# Nanobody edits against a Cohnella lasso peptide B2 protein

The target is the lasso peptide biosynthesis B2 protein from Cohnella.

Target sequence: MTARGWIAFWRRPREKRKLMLEALVFLAWARVMKLLPFSRLKLTFGQPMAETARVHDLAQERLIRGISEAVRVMSRHTLWESQCLVQALAARRMLERRHLDSTLYLGTAKDKMGNLIAHAWLRSGTIYLTGGQERLLFTTVACFGSEREAVGK

Starting nanobody, numbered sequentially: QVQLQESGGGLVQAGGSLRLSCAASRSIDGVLVENWYRQPPGMQRELVATIFDGGTLNYADSVKGRFTISRDRARNTVYLQMNSLKPEDTGVYYCNAIAVRRADMSLQVYWGQGTQVTVSS

In silico complex, binder last:
């Protein structure tokens, strides 16, 4: 398994390998966020009930899809369980580094066993990066918008 | 283990008022958002009102101006003040909270059992 995973990794194009390594770093970073005070953790979620624009830009879409794939793939190869919130926060950080807007969603549903579950998913433009496949099974209860701005001082 | 309990439902005539309460058995750490939902007869559950941990509020269009969500942190209770009630407001009302468990960064969901509100014409 580990050898098989390394072979698949090295067969990918260099640009995808760079995204995958970045995703691994930010998946780890998102896990470390649990060490912060909750007031600081909340700031990474963004503005409550603010939805970012659904802009269709082909160049940005290609990059956004690359980030989505990198986070999804690397989340399966970490030594720790990567929760949906962790994946969303990692992807958001990668988007922020590239000045791309995003919206984090929270939703609730019952699973097939009747248990109450929650899910987090992330959107940038028209693309859902993490957790989007299951989003229609959930009732959205909250969203948090993040718009990356240049800081003028 | 935290449990949510709704109260304050009942039968009321159109134009009347009710105040629902959602009491938590103890304080919930890491709360991101607290909600009221309702399920009208024969319909799917729908979001009614939302209060975020920081105080931001949101309401469904159908209840704006008539309903007010509020929170008493000392009593671990979220309220829904319902004024100018209409027959279409009839349904089972549920409270809900979503929190982040810091130990593993997982999302935790809490739901109450529901309280019936019936608005007669």
């Amino acid at each position: 398994m580990t050898a098989r995973g390394w072979i698949a990794f090295w067969r990918r194009p260099r640009e995808k390998r760079k995204l995958m390594l970045e995703a691994l770093v930010f998946l780890a970073w998102a896990r470390v966020m649990k060490l912060l005070p909750f007031s600081r953790l909340k700031l990474t979620f963004g503005q409550p009930m603010a939805e970012t624009a659904r802009v269709h830009d082909l160049a940005q879409e290609r990059l956004i899809r690359g980030i989505s794939e990198a986070v999804r793939v690397m989340s399966r190869h970490t030594l720790w369980e990567s929760q949906c919130l962790v994946q969303a926060l990692a992807a958001r950080r990668m988007l922020e580094r590239r000045h791309l807007d995003s919206t984090l969603y929270l939703g609730t549903a019952k699973d097939k066993m009747g248990n109450l579950i929650a899910h987090a998913w992330l959107r940038s433009g028209t693309i859902y990066l993490t957790g989007g496949q299951e989003r229609l099974l959930f009732t959205t209860v909250a969203c948090f918008g993040s718009e990356r701005e240049a800081v003028g001082k | 283990q935290v449990q949510l309990q709704e109260s304050g439902g009942g039968l009321v005539q159109a134009g009347g008022s009710l105040r629902l309460s959602c009491a938590a058995s103890r304080s919930i750490d890491g709360v991101l958002v607290e909600n009221w939902y309702r399920q009208p007869p024969g319909m799917q559950r729908e979001l009614v009102a939302t209060i975020f941990d920081g105080g931001t509020l949101n309401y469904a269009d159908s209840v704006k101006g008539r309903f007010t969500i509020s929170r008493d942190r000392a009593r671990n209770t979220v309220y829904l003040q319902m004024n100018s009630l209409k027959p279409e407001d009839t349904g089972v009302y549920y409270c809900n909270a979503i929190a982040v468990r810091r130990a593993d960064m997982s999302l935790q969901v809490y739901w109450g059992q529901g309280t019936q509100v019936t608005v007669s014409s």

All structures, and all verdicts on whether an edit helps, hurts or preserves binding, are computed rather than measured.

## Trial 1: F52W and V109F

How do larger aromatics in CDR2 and CDR3 compare with the parent, the best design so far?

Prediction: They come out far behind. W52 loses F52's contact with target A142, and F109 loses V109's contacts with target L116 and I117. Both rings may be too bulky, though their effects cannot be separated.

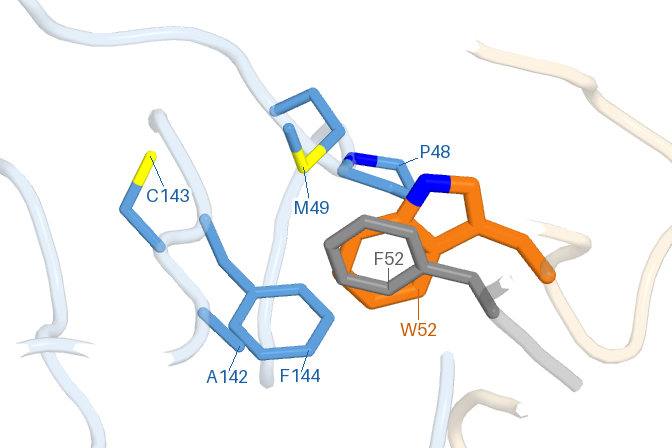
F52W near target P48, M49, A142 and F144, with the old side chain gray, the new one orange and target residues blue. Throughout, dashed lines are the polar contacts of just the one model drawn; the discussion ignores those that don't recur across predictions.

## Trial 2: F52W and D104E

What if F52W accompanies a longer acid in CDR3?

Prediction: Predicted binding is weaker. W52 now loses target P48, while E104, like D104, only grazes the target. Binder R45 also approaches the like-charged target K110. Tryptophan is a suspect in both losses but is never tested alone.

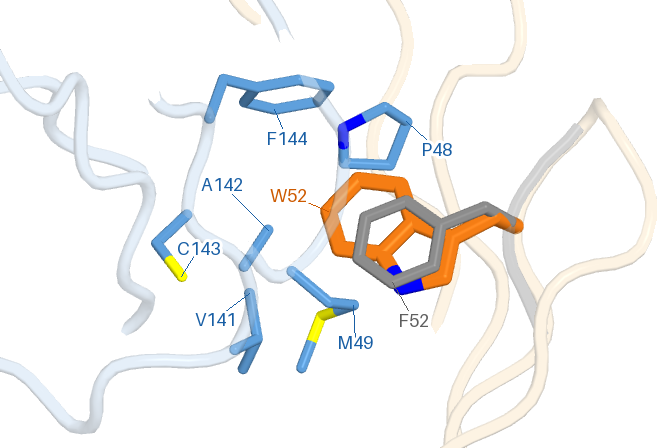
F52W beside target P48, M49, A142 and F144.

## Trial 3: I98F and R102K

What do an aromatic ring and a different positive side chain do in CDR3?

Prediction: The design stays about level, so the parent remains. F98 adds contacts with target G107 and A118. K102 keeps the hydrogen bond to the target's L36 backbone but drops those to M33 and K34, so a gain and a loss may cancel.

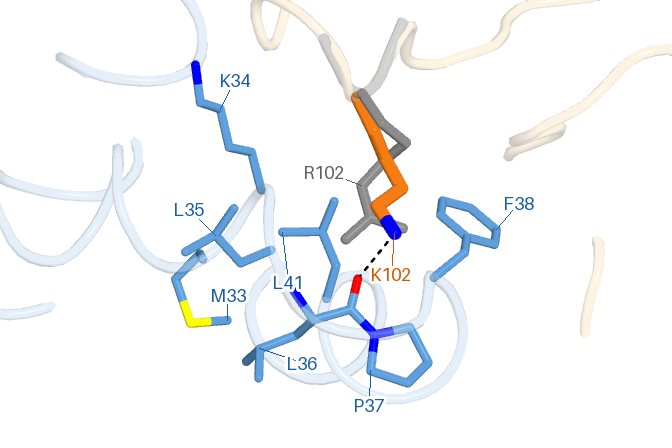
R102K beside target M33, K34, L36 and F38.

## Trial 4: G30T and I98T

How does threonine fare in CDR1 and CDR3?

Prediction: Little changes in the prediction. T30, like glycine, only brushes target F38. The smaller T98 gives up I98's close packing against target L106, T108 and V141, suggesting that this packing is dispensable.

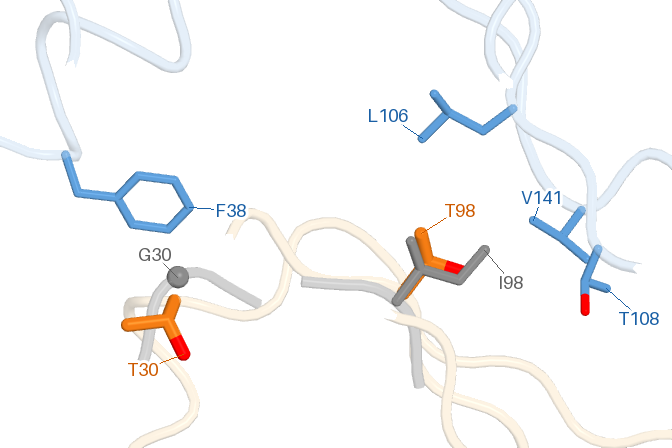
I98T and G30T with target F38, L106, T108 and V141.

## Trial 5: V33Y

What follows from tyrosine at this CDR1 position?

Prediction: The edit is predicted to weaken binding. Y33 keeps target A142 and adds L106 and V141, but binder L32 and I98 both lose target L106, and I98 also loses T108. The ring seems to displace its neighbours.

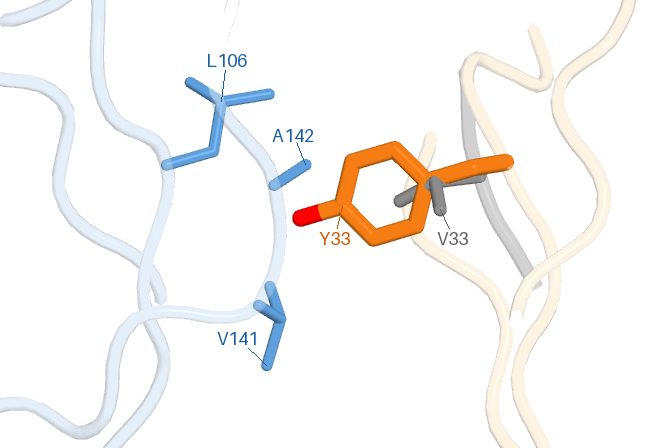
V33Y near target L106, V141 and A142.

## Trial 6: G30P and V100F

What about proline in CDR1 with phenylalanine in CDR3?

Prediction: The pair comes out behind. P30 settles against target F38, and F100 trades target F45 for F38 and L41. Binder M105 loses target L41 and binder L107 loses target L106, which suggests crowding, though either edit could be responsible.

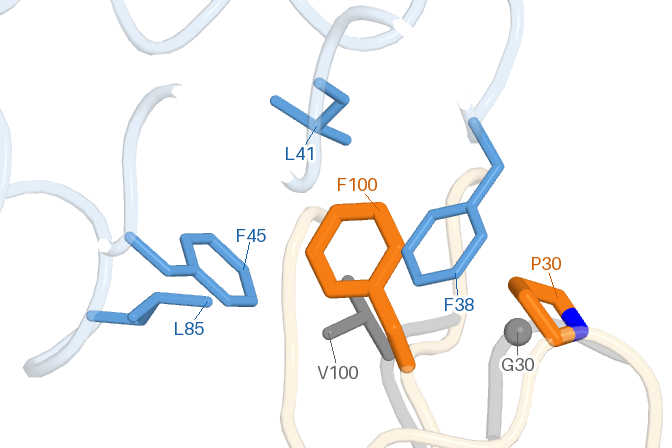
V100F and G30P with target F38, L41, F45 and L85.

## Trial 7: V31A and I98V

Does trimming hydrophobic side chains in CDR1 and CDR3 matter?

Prediction: Predicted binding is about the same. Binder position 31 only skims target F38 either way, and V98 loosens the packing on target L106, T108 and V141. Position 98 again looks tolerant.

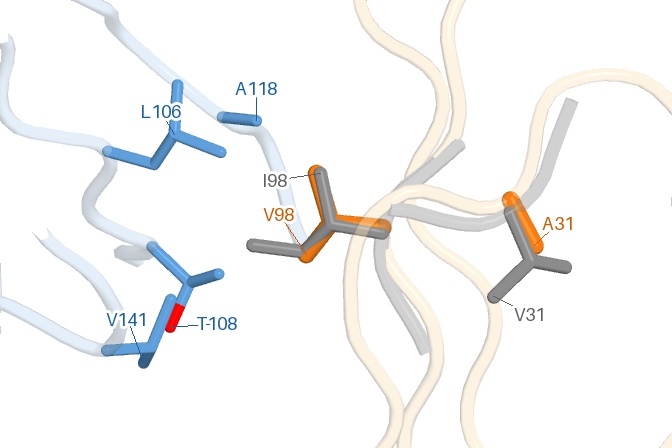
I98V and V31A with target L106, T108, A118 and V141.

## Trial 8: N96W and L107V

What happens when one CDR3 residue grows and another shrinks?

Prediction: The design comes out ahead and becomes the parent. Where N96 only grazed target T108, W96 lies against T108, L116 and V141. V107 keeps target A118 and gains L85, but loses L106, H119 and A120. The ring's added nonpolar surface may outweigh those losses, although neither edit is isolated.

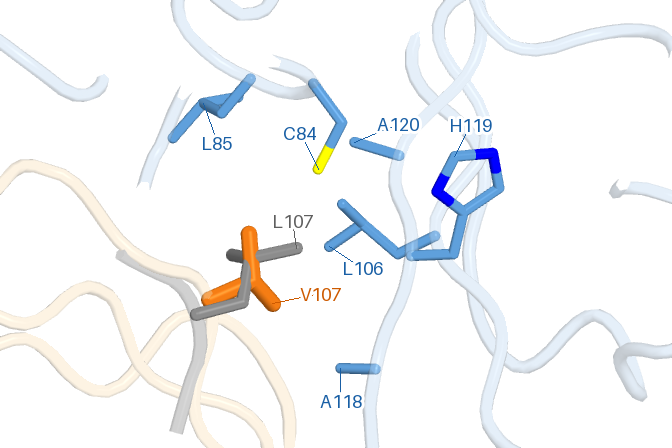
L107V among target L85, L106, A118, H119 and A120.

## Trial 9: W96M and R102I

How do methionine and isoleucine serve at these CDR3 positions?

Prediction: They are predicted to weaken binding. M96 retains only target V141 from the tryptophan's contacts. I102 still touches target K34, but its hydrocarbon side chain cannot replace arginine's hydrogen bonds to the M33, K34 and L36 backbone. Either loss could matter.

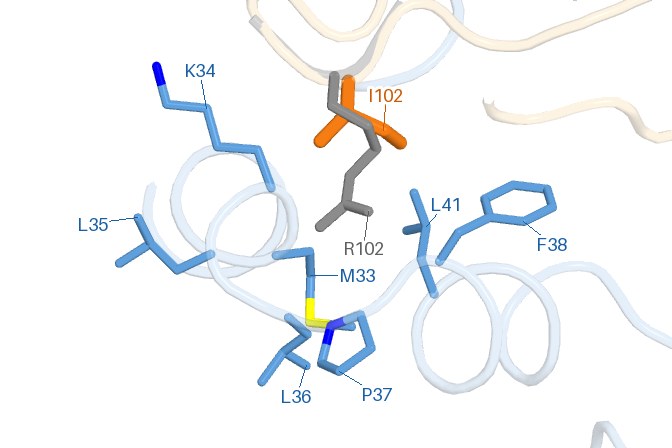
R102I beside target M33, K34 and L36.

## Trial 10: R102T and D104S

What do short hydroxyl side chains do in CDR3?

Prediction: This pair falls behind in the prediction. T102 touches target F38 but makes none of arginine's backbone hydrogen bonds, and binder A103 loses its bond to target K34. Position 104 remains peripheral, so threonine's short reach is the likelier cause.

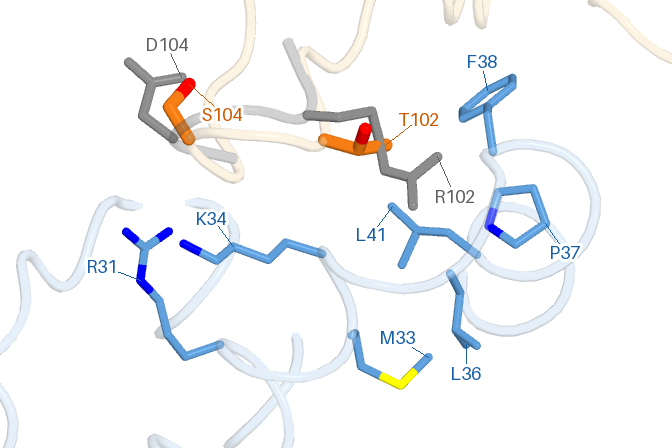
R102T and D104S with target R31, K34, L36 and F38.

## Trial 11: N35P

What does proline do at the end of CDR1?

Prediction: It is predicted to strengthen binding and is carried forward. N35 hardly reached target V141, whereas P35 rests against it, although binder Y37 loses that contact. A nonpolar ring plausibly suits the valine better than a polar amide does.

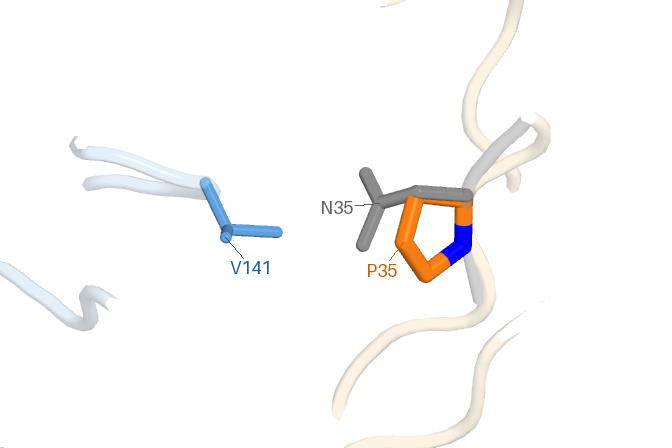
N35P next to target V141.

## Trial 12: W96N and V107L

With P35 present, what if the original CDR3 residues return?

Prediction: The design comes out ahead and becomes the parent. L107 regains target L106, H119 and A120. N96 gives up tryptophan's packing, but binder Y37 now hydrogen-bonds to target T108 and contacts T139 and V141, perhaps using the freed space. Since the opposite swap helped in trial 8, its value may depend on position 35.

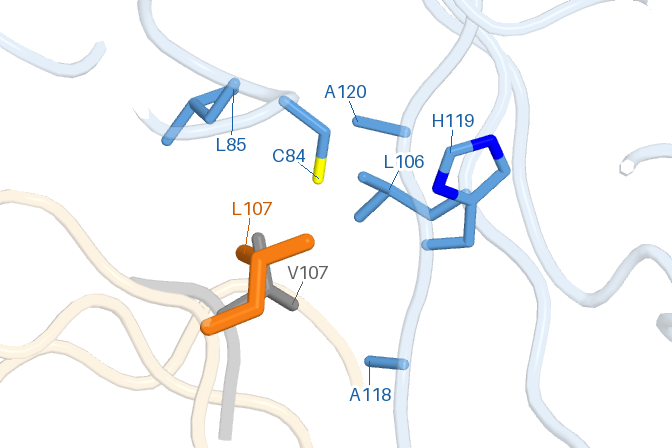
V107L among target L85, L106, A118, H119 and A120.

## Trial 13: V33L

How does leucine fare at this CDR1 position?

Prediction: It roughly ties with the parent, which stays. L33 trades target A142 for V141, while binder P35 loses target V141 and binder L32 loses target L106. Leucine seems easier to accommodate than tyrosine, yet brings no net gain.

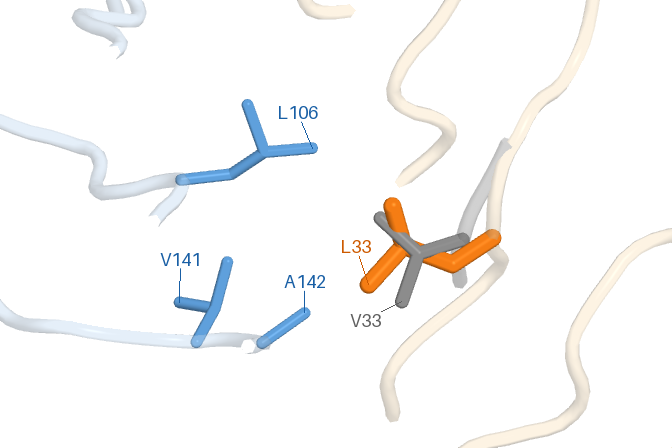
V33L near target L106, V141 and A142.

## Trial 14: L32P and D104N

What about proline in CDR1 with a neutral amide in CDR3?

Prediction: Predicted binding is essentially unchanged. P32 keeps leucine's contacts with target F38 and F45 but loses L106. N104 only brushes target R31 and Q83, so the aspartate's charge appears unimportant.

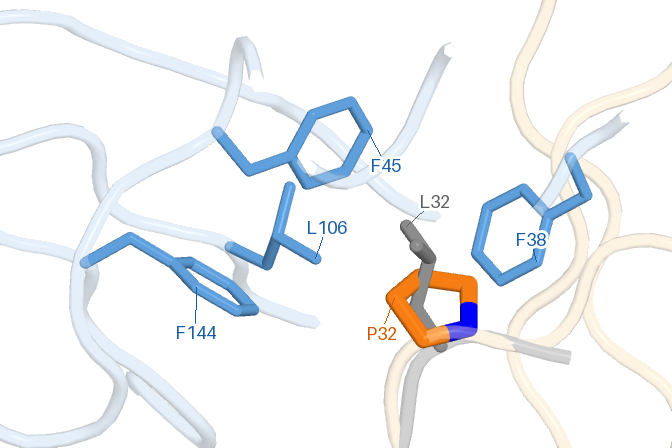
L32P with target F38, F45, L106 and F144.

## Trial 15: P35M and R102Q

What do methionine in CDR1 and glutamine in CDR3 change?

Prediction: The design comes out about even, and the parent stays. M35 covers target V141 as proline did. Q102 loses the hydrogen bond to the target's K34 backbone but keeps that to L36, and packs against F38 and L41. A long hydrogen-bond donor may suffice here without a charge.

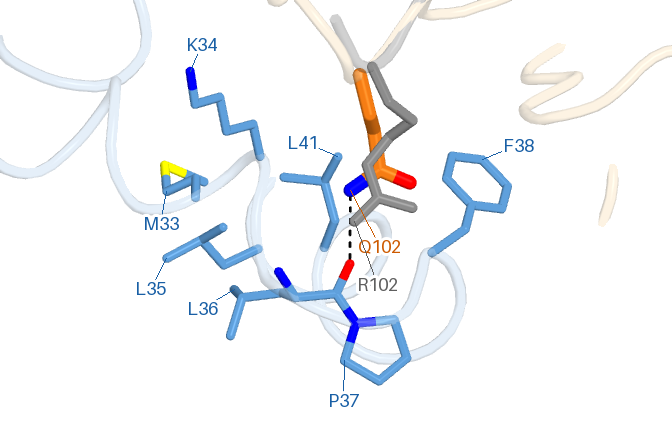
R102Q beside target K34, L36, F38 and L41.

## Trial 16: G30L and V109Q

How does leucine in CDR1 fare with glutamine in CDR3?

Prediction: Predicted binding is weaker. L30 contacts target F38. Q109 gains hydrogen bonds to the target's L116 and I117 backbone but loses valine's packing on T108 and A118, and binder T50 loses its bond to target V141. The new bonds may not repay these losses, though L30 could also contribute.

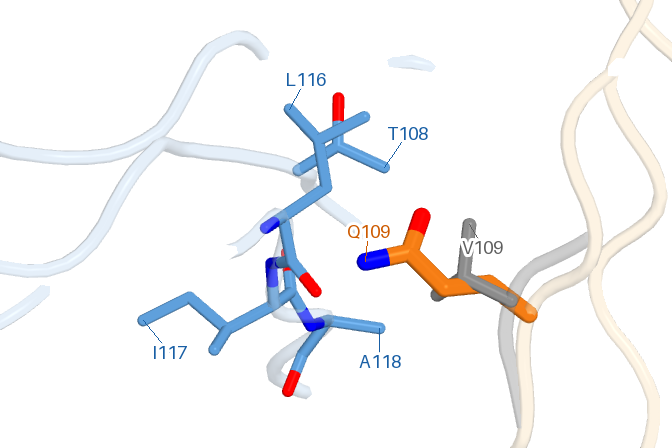
V109Q with target T108, L116, I117 and A118.

## The overall best design

The best design comes from trial 12 and is far ahead of the start in the prediction, with a confidently modelled interface. Its only remaining edit is N35P.

Final sequence: QVQLQESGGGLVQAGGSLRLSCAASRSIDGVLVEPWYRQPPGMQRELVATIFDGGTLNYADSVKGRFTISRDRARNTVYLQMNSLKPEDTGVYYCNAIAVRRADMSLQVYWGQGTQVTVSS

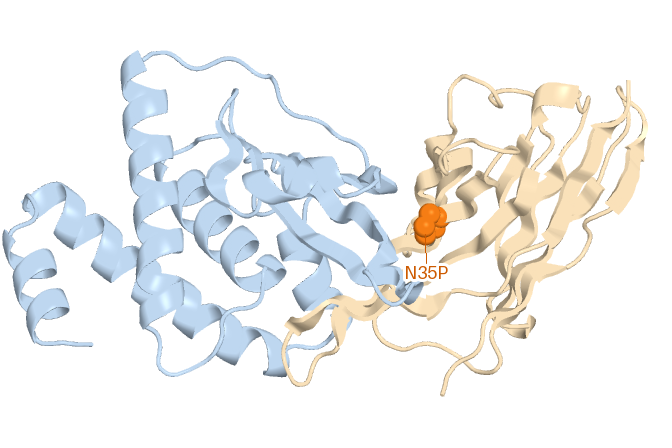
The final complex, with the target pale blue, the binder pale orange and the side chain that differs from the start as orange spheres.

## What this target wants from a binder

The predictions favor compact, nonpolar cover of the target's strands. Binder position 35 gives the clearest gain, with proline against target V141, and methionine appears tolerated. Binder L107 spans target L85, L106 and A118 to A120, V109 meets T108 and L116 to A118, and F52 covers P48, M49, A142 and F144. Binder L32, V100 and M105 supply hydrophobic contact with the target's helices.

Polar groups anchor this surface. Binder position 102 seems to need a long donor, such as arginine, lysine or glutamine, that reaches the target's L36 backbone. In the final model, binder D53 forms a salt bridge with target K42, Y37 hydrogen-bonds to target T108 and T50 to the target's V141 backbone, though none of these was edited.

The predictions argue against tyrosine at binder position 33 and, from paired edits only, against tryptophan at 52, phenylalanine at 100, isoleucine or threonine at 102, and phenylalanine or glutamine at 109. Position 98 looks forgiving. Extra contacts are a poor guide when a larger side chain costs its neighbours theirs.